The target was 5-carboxymethyl-2-hydroxymuconate delta-isomerase from Pseudomonadota.

Target sequence: MPHFITECTDNIRQQAQLPALFAQVSLLLAGSGLFPLGGIRSRAHWIDTWQMADGRHEYAFVHMTLKIGHGRTPDQLQPVMNDLFALIKTHFAPLMAERYLALSLAVEELPEVLNFKQNNVHALFRKD

Starting minibinder sequence: SDEERAEKRRERVRIIEDIVEGLRRDPRLSPEEVGEIARQLGGVIEFNMRRADREAAERAAAAQ

Predicted complex (target, then binder):
Amino acid sequence: MPHFITECTDNIRQQAQLPALFAQVSLLLAGSGLFPLGGIRSRAHWIDTWQMADGRHEYAFVHMTLKIGHGRTPDQLQPVMNDLFALIKTHFAPLMAERYLALSLAVEELPEVLNFKQNNVHALFRKD
Amino acid sequence: SDEERAEKRRERVRIIEDIVEGLRRDPRLSPEEVGEIARQLGGVIEFNMRRADREAAERAAAAQ
């Protein structure tokens, strides 16, 4: 059930090309064998009010959080998460070359208990 | 093995096909944008395959 969440300053709304990023993230995570495609959900939250550093330039940031279910080991996750951030850096490289941009990714494991789910999308990608 | 590797690649191609089909139905995306995203997804296969190769090599080294 991965949630890929982007919090983006809205001064890069058109340049961020988030649909392209989200498609690539879905493929990377599903292709890792650790996350079923039907559980992967990506979204953007655009920020219209922010302050960054000294405020003297057209700064932008994208803070990304990947929330995942429990049960995977650090050894399984670390290579995939390294590849995820490499993918993110590649996606934003043209924008980073043209303006001041901060990128960050945090990976967060949701608890085993008090974690309730129901998802009928999984059946679309399950093999009989 | 070479056959296992080929099968893993075919699985990833099938995932791409699913994603692209959904994108074609998204009214927020032009056909040109979908085409560009599809090309980019081909590159992501390389990330997945390289990671799988590294994991296999690490497992083999740990068994020695």

All structures and binding effects described here were computed, and none was measured.

## Variant 1: R12D

R12D, in the binder's first helix, was predicted to favor binding strongly. Arg12 had rested against target Gly31 and hydrogen-bonded to its backbone, whereas the shorter Asp12 lay against target Leu27. Binder Lys8 took over the bond to Gly31, binder Asn48 formed one to the Leu27 backbone, and binder Phe47 reached target Leu28. Binder Arg51 lost its packing against target Asp83 but kept their salt bridge. Removing the long arginine may have let both helices settle more favorably. This variant became the incumbent.

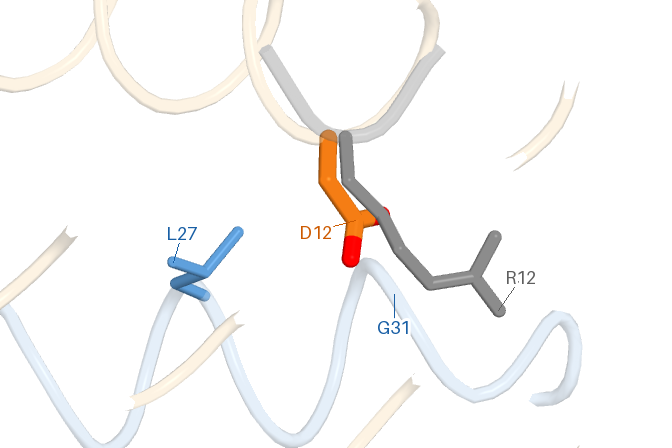
R12D beside target Leu27 and Gly31, with the old side chain in gray, the new one in orange and target residues in blue. Only one of the repeated predictions is pictured each time, with dashes for its possible hydrogen bonds; only those that persist from model to model count as bonds in the text.

## Variant 2: V44L

The binder with V44L was a much weaker predicted hit than the incumbent. In the second helix, Val44 had fitted against target Gln24, Leu27 and Leu28. Leucine lost Leu28, and binder Asp12, Gln40 and Phe47 also gave up packing, although binder Asp18 gained target Leu37. Since both side chains are hydrophobic, the likely fault was shape, with the longer one crowding a snug site. Valine stayed.

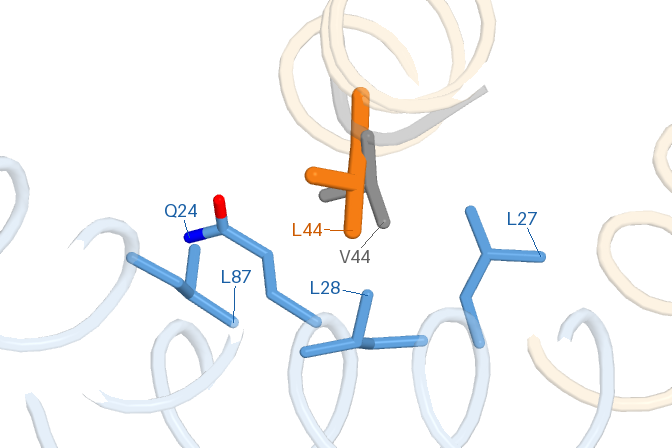
V44L with target Gln24, Leu27, Leu28 and Leu87.

## Variant 3: D18E and R51E

Following D18E and R51E, the target was expected to be bound far worse than by the incumbent. In the first helix, Glu18 kept the contact with target Phe125 and added Leu37. In the second, Arg51 had touched target Ser32, Pro79 and Val80 and formed a salt bridge with Asp83, but Glu51 made no lasting contact. Reversing the charge opposite an aspartate was the likelier cause, though the edits were not separated. Neither was kept.

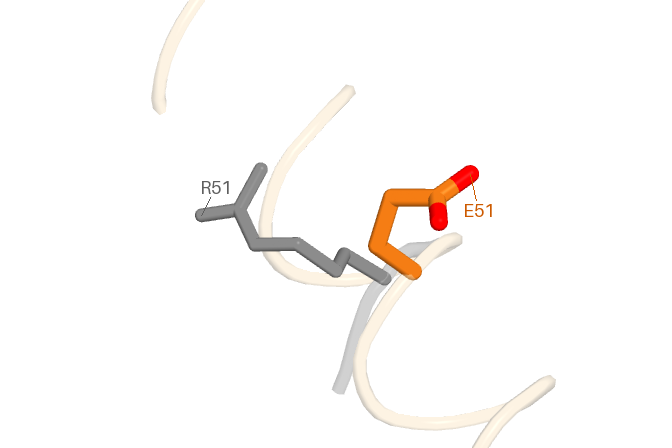
R51E, with the old binder laid onto the new pose and no target residue near enough to draw.

## Variant 4: F47Y

F47Y, in the second helix, had a neutral influence on predicted binding. Tyrosine met the same target residues as phenylalanine: Leu28, Asp83, Ala86 and Leu87. The site apparently had room for the hydroxyl but offered no reward for it. The incumbent stood.

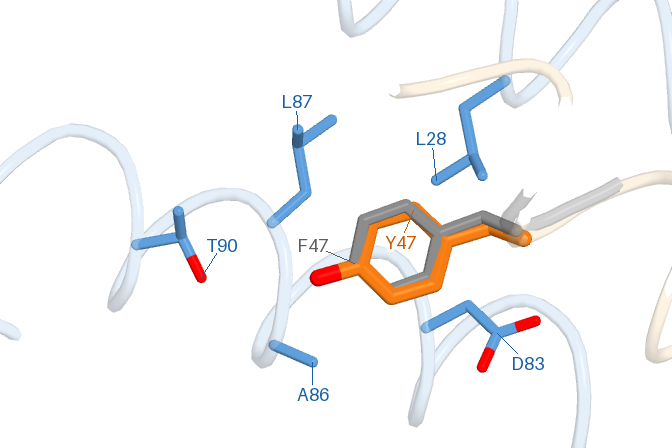
F47Y among target Leu28, Asp83, Ala86, Leu87 and Thr90.

## Variant 5: L23W and L41F

With L23W and L41F, the binder was predicted to be far weaker than the incumbent. Leu23, in the first helix, had only grazed target Ala23, while Leu41, in the second, had nestled against target Ala23, Gln24 and Leu27. The variant could not be placed reliably on the target, so its contacts were unknown. Either aromatic ring might have crowded the interface or the binder's own core. Both leucines were retained.

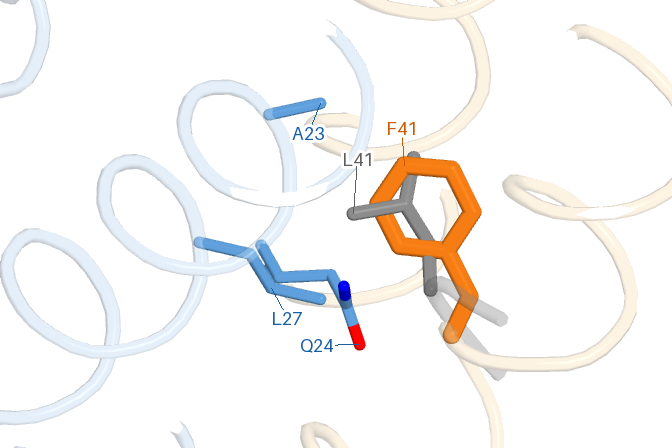
L41F with target Ala23, Gln24 and Leu27.

## Variant 6: K8Y and L41Y

After K8Y and L41Y, modelled binding was far worse than the incumbent's. The edits removed the first-helix lysine that bonded to the backbone of target Gly31 and put a rigid, polar-tipped ring where Leu41 had met target Ala23, Gln24 and Leu27. No trustworthy arrangement of the complex emerged, and either change could have been responsible. Both were dropped.

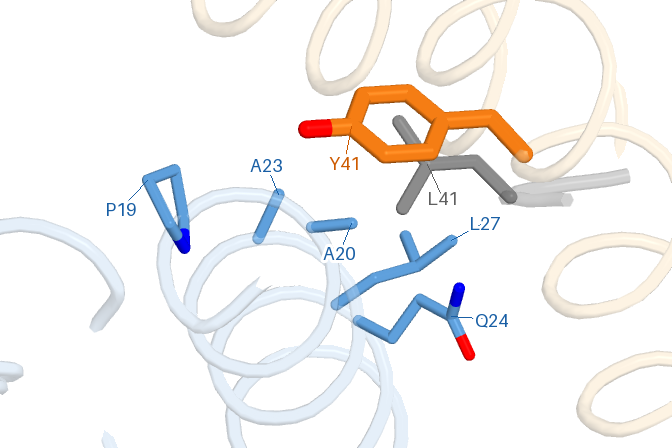
L41Y with target Pro19, Ala20, Ala23, Gln24 and Leu27.

## Variant 7: I19E and R54S

Together, I19E and R54S strongly disfavored predicted binding. Ile19, in the first helix, had covered target Ala23, Ser26 and Leu27, whereas Arg54, in the second, had only brushed target Pro79 and Asp83. The new binding geometry was uncertain. Burying a carboxylate against a largely nonpolar surface is costly, which made I19E the more plausible cause without proving it. Neither edit was carried forward.

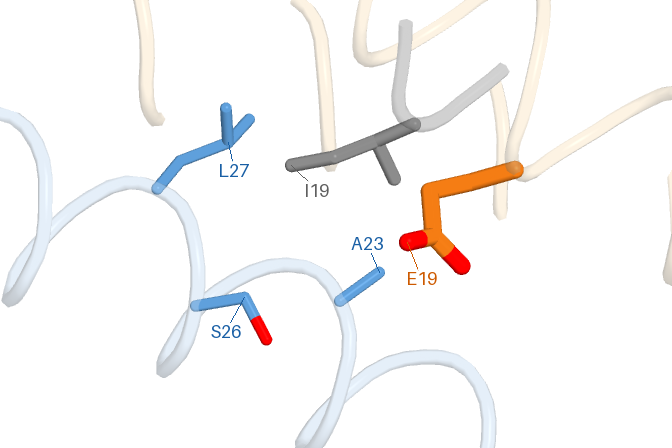
I19E opposite target Ala23, Ser26 and Leu27.

## Variant 8: I15L and L23D

The binder with I15L and L23D, both in the first helix, was a weaker predicted hit than the incumbent. Leu15 touched target Leu27, Ala30 and Leu37 just as isoleucine had, and Asp23 remained at the fringe of target Ala23. Binder Ile19 even gained target Leu37, so the contacts did not explain the decline. Aspartate's poor helix propensity may have contributed. The pair was set aside.

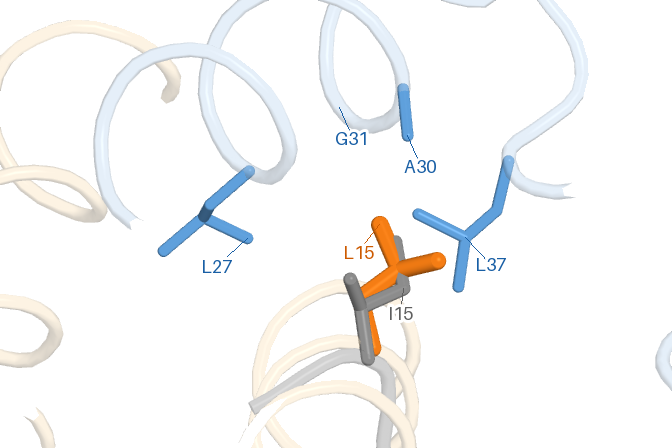
I15L with target Leu27, Ala30, Gly31 and Leu37.

## Variant 9: E55S

Following E55S, the target was predicted to be bound about as well as by the incumbent. Neither glutamate nor serine engaged the target consistently from this position late in the second helix, so the charge probably mattered little to recognition. Glu55 remained.

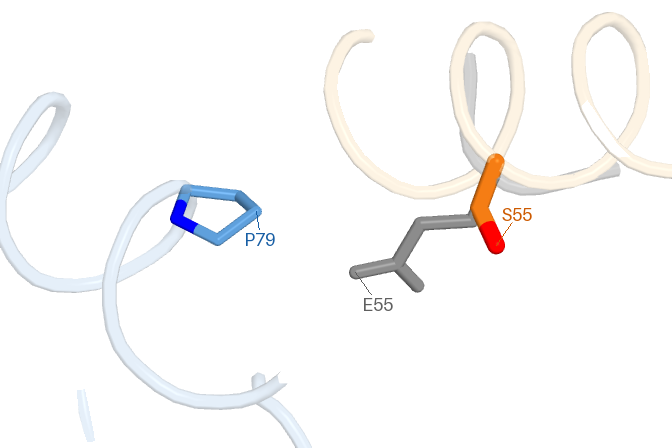
E55S with target Pro79.

## Variant 10: D18L and F47Y

D18L combined with F47Y favored predicted binding. Leu18 lay against target Phe125, as aspartate had, and Tyr47 kept target Leu28, Asp83, Ala86 and Leu87, while binder Ile19 lost target Ser26. Because F47Y alone had been neutral in the same background, the gain pointed to D18L, by itself or in concert with the tyrosine. A hydrocarbon side chain plausibly suited the phenyl ring of Phe125 better than a carboxylate did. Both edits entered the incumbent.

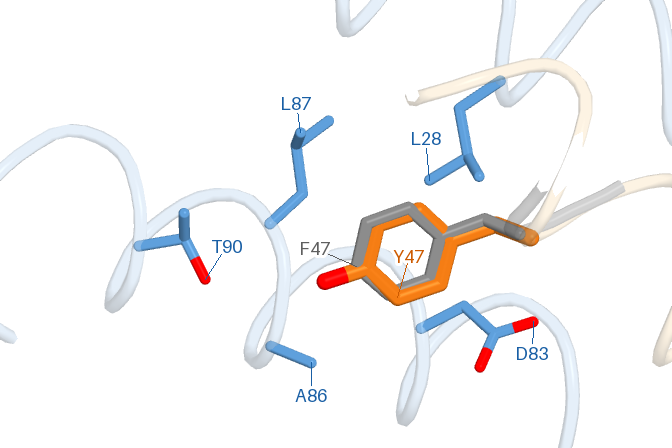
F47Y beside target Leu28, Asp83, Ala86, Leu87 and Thr90.

## Variant 11: Q40M

The binder with Q40M was comparable to the incumbent in predicted binding. Gln40, in the second helix, had both leaned on target Gln24 and hydrogen-bonded to it, and methionine preserved only the packing. The bond seemed to be worth little, as is common where water competes for polar groups. The edit was not adopted.

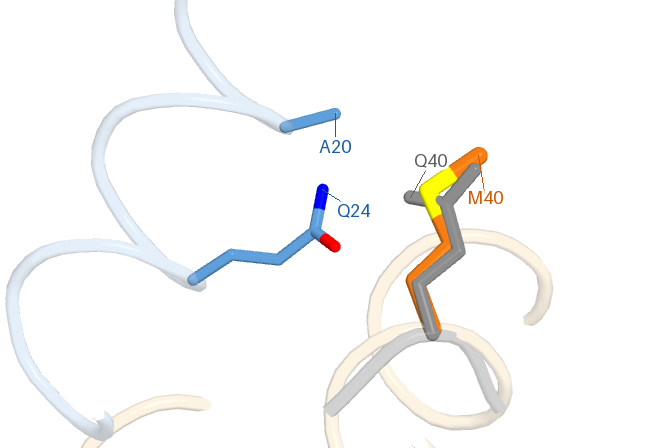
Q40M with target Ala20 and Gln24.

## Variant 12: L23V and I37K

Following L23V and I37K, the target was expected to be held far less well than by the incumbent. Binder Leu23 had made only glancing contact with target Ala23, while Ile37, in the second helix, had covered target Ala20. No dependable model of the new complex was obtained. Lysine may have been a poor partner for that small nonpolar patch, or valine may have loosened the binder's own packing. Both edits were discarded.

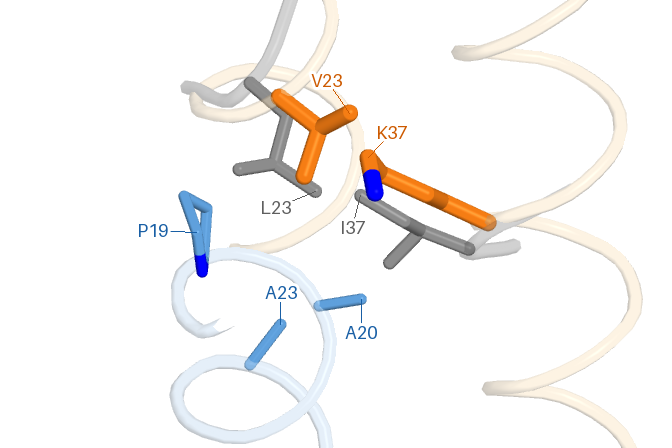
I37K and L23V with target Pro19, Ala20 and Ala23.

## Variant 13: N48Y

N48Y, in the second helix, disfavored computed binding. Asn48 had hydrogen-bonded to the backbone of target Leu27 and touched Gly31. Tyrosine gave up both and met target Asp83 instead. Contacts shifted elsewhere too, with binder Asp12 leaving target Leu27 and binder Ile37 reaching target Pro19. The ring was probably too large for the place the small amide had occupied. Asparagine stayed.

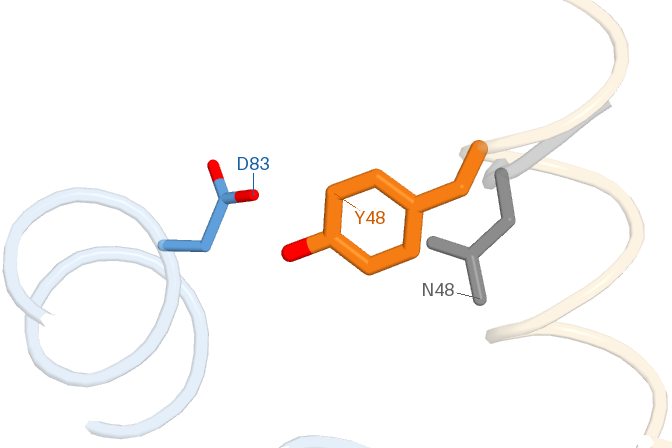
N48Y near target Asp83, with the old binder laid onto the new pose.

## Variant 14: Y47L and N48L

With Y47L and N48L, the binder was a weaker predicted hit than the incumbent. Tyr47 had spanned target Leu28, Asp83, Ala86 and Leu87, but Leu47 merely skimmed Asp83. Leu48 fitted against target Leu27, Leu28 and Gly31, yet its side chain could not supply asparagine's hydrogen bond. Binder Asp12 again left target Leu27. The added nonpolar contact apparently did not repay these losses, whose shares could not be separated. The incumbent was unchanged.

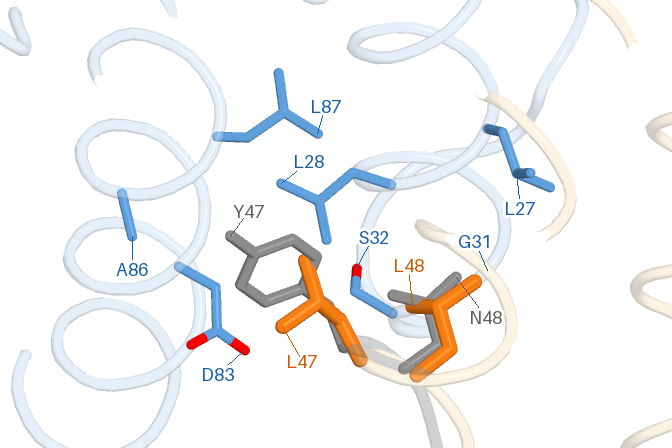
N48L and Y47L with target Leu27, Leu28, Gly31, Ser32, Asp83, Ala86 and Leu87.

## Variant 15: I16A and Y47M

Following I16A and Y47M, the target was predicted to be bound better than by the incumbent. In the first helix, Ala16 scarcely reached target Leu27, against which isoleucine had rested. Met47 held target Leu28 and Asp83 but released Ala86 and Leu87. In exchange, binder Ile45 gained target Leu27 and binder Asn48 gained target Leu28. Reduced bulk may have let the second helix seat more closely on these leucines, though neither edit could be credited alone. Both were carried forward.

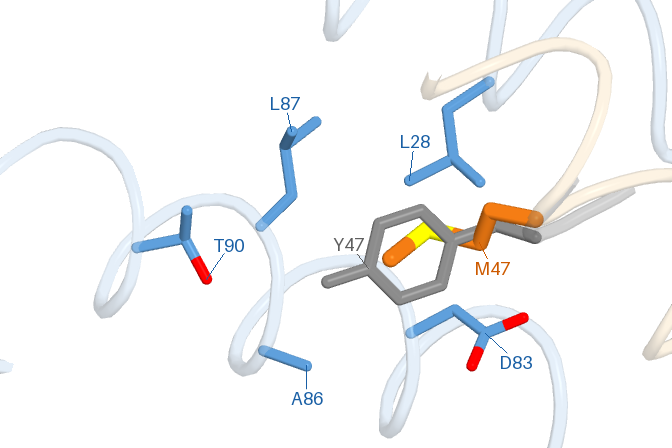
Y47M with target Leu28, Asp83, Ala86, Leu87 and Thr90.

## Variant 16: Q40L and L41Y

The adjacent edits Q40L and L41Y disfavored predicted binding. Leu40 still touched target Gln24, without the hydrogen bond. Tyr41 kept target Ala23 and Leu27 and bonded to the Ala23 backbone, but it lost Gln24, and binder Ile19 lost Ala23. Since Q40M had shed the bond to Gln24 harmlessly, suspicion fell mainly on the ring at position 41. Neither edit was kept.

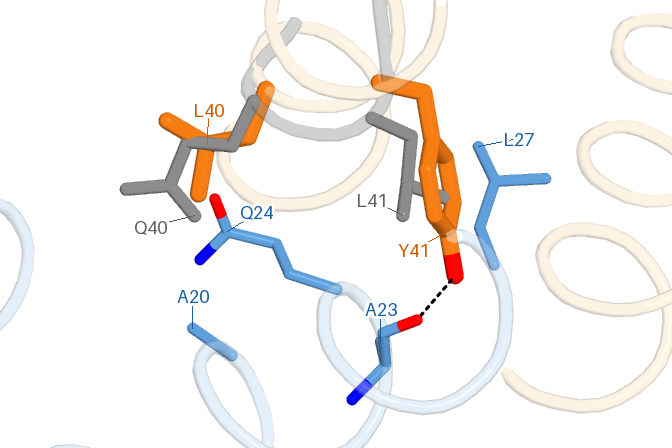
L41Y and Q40L with target Ala20, Ala23, Gln24 and Leu27.

## Variant 17: V44F

The binder with V44F was computed to be far weaker than the incumbent. Phenylalanine retained target Leu27 and Leu28 and extended to Leu87, but left Gln24. Binder Gln40 lost its packing against target Gln24 and binder Met47 lost target Leu28, while the first helix both gained and lost contacts. As with V44L, extra volume seemed to unseat neighboring side chains. Valine was retained.

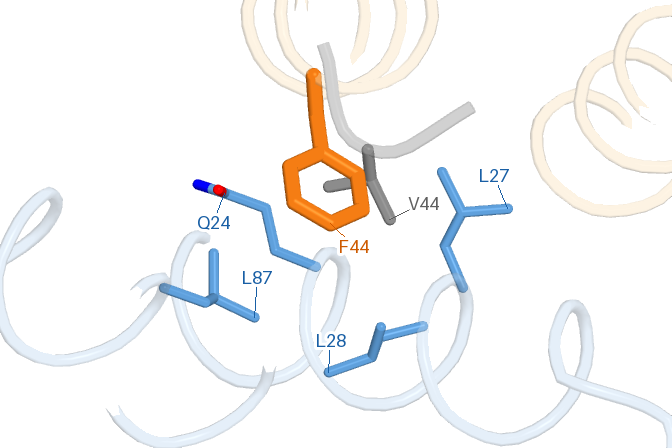
V44F among target Gln24, Leu27, Leu28 and Leu87.

## Variant 18: D12M and I19W

After D12M and I19W, the target was expected to be bound much worse than by the incumbent. Met12 kept target Leu27 and added Gly31. Trp19 also kept Leu27, exchanging target Ala23 for Ser26 and Leu37. However, binder Ile15 lost target Leu27 and Ala30, and binder Leu18 lost target Phe125. The larger residues may have pried the first helix from its seat, although their effects were not isolated. Both were rejected.

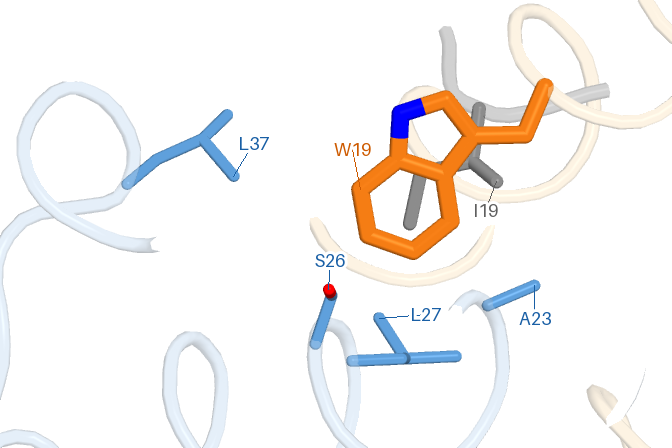
I19W with target Ala23, Ser26, Leu27 and Leu37.

## Variant 19: R14A

R14A, in the first helix, had a neutral influence on modelled binding. Arg14 had made only marginal contact with target Lys127, and alanine had no persistent target partner. Any repulsion between the two positive charges was presumably too weak for its removal to matter. The incumbent stood.

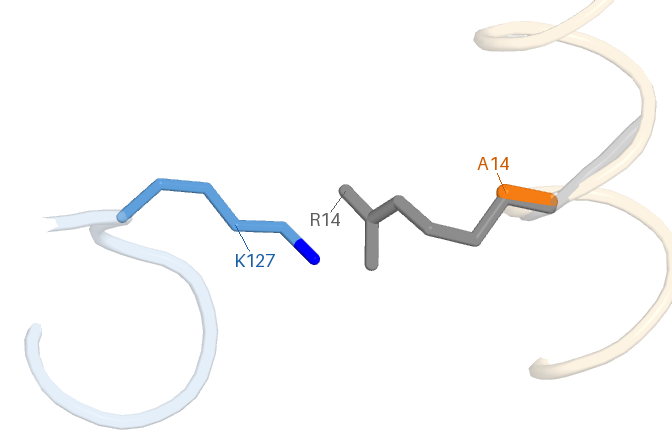
R14A with target Lys127.

## The resulting design

Variant 15 was the best overall and was predicted to bind far better than the starting design, from which it differed by R12D, I16A, D18L and F47M. Its interface was modelled with confidence.

Final sequence: SDEERAEKRREDVRIAELIVEGLRRDPRLSPEEVGEIARQLGGVIEMNMRRADREAAERAAAAQ

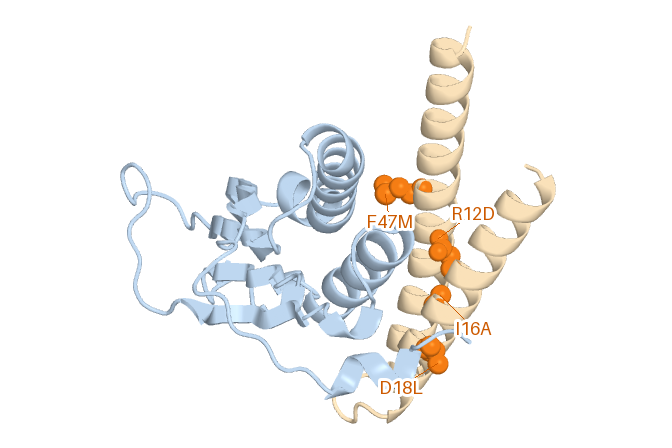
The whole final complex, with the target in pale blue, the binder in pale orange and side chains that differ from the start as orange spheres.

## What the target wanted from a binder

The predictions favored close aliphatic packing around target Ala23, Gln24, Leu27 and Leu28, supplied by binder Ile15, Ile19, Leu41, Val44 and Ile45. On the flanks, they favored nonpolar partners for target Ala20 and Phe125, here binder Ile37 and Leu18. Aspartate was much preferred to arginine at binder position 12, and a small Ala16 was favored in combination with a flexible Met47.

The best model also held the target backbone, at Gly31 through binder Lys8 and at Leu27 through the compact amide of binder Asn48. Salt bridges joined binder Arg51 and Arg54 to target Asp83, and binder Glu11 to target Lys127. Single edits at binder positions 14, 40 and 55 made little predicted difference.

The clearest things to avoid were a side chain larger than valine at position 44 and tyrosine at 48. Paired edits also cautioned, less conclusively, against aromatic rings at 19 or 41, charges at 19 or 37, an acid at 51 and replacement of binder Leu23. Overall, the predictions favored side chains that fitted the surface around target Leu27 without displacing their neighbors.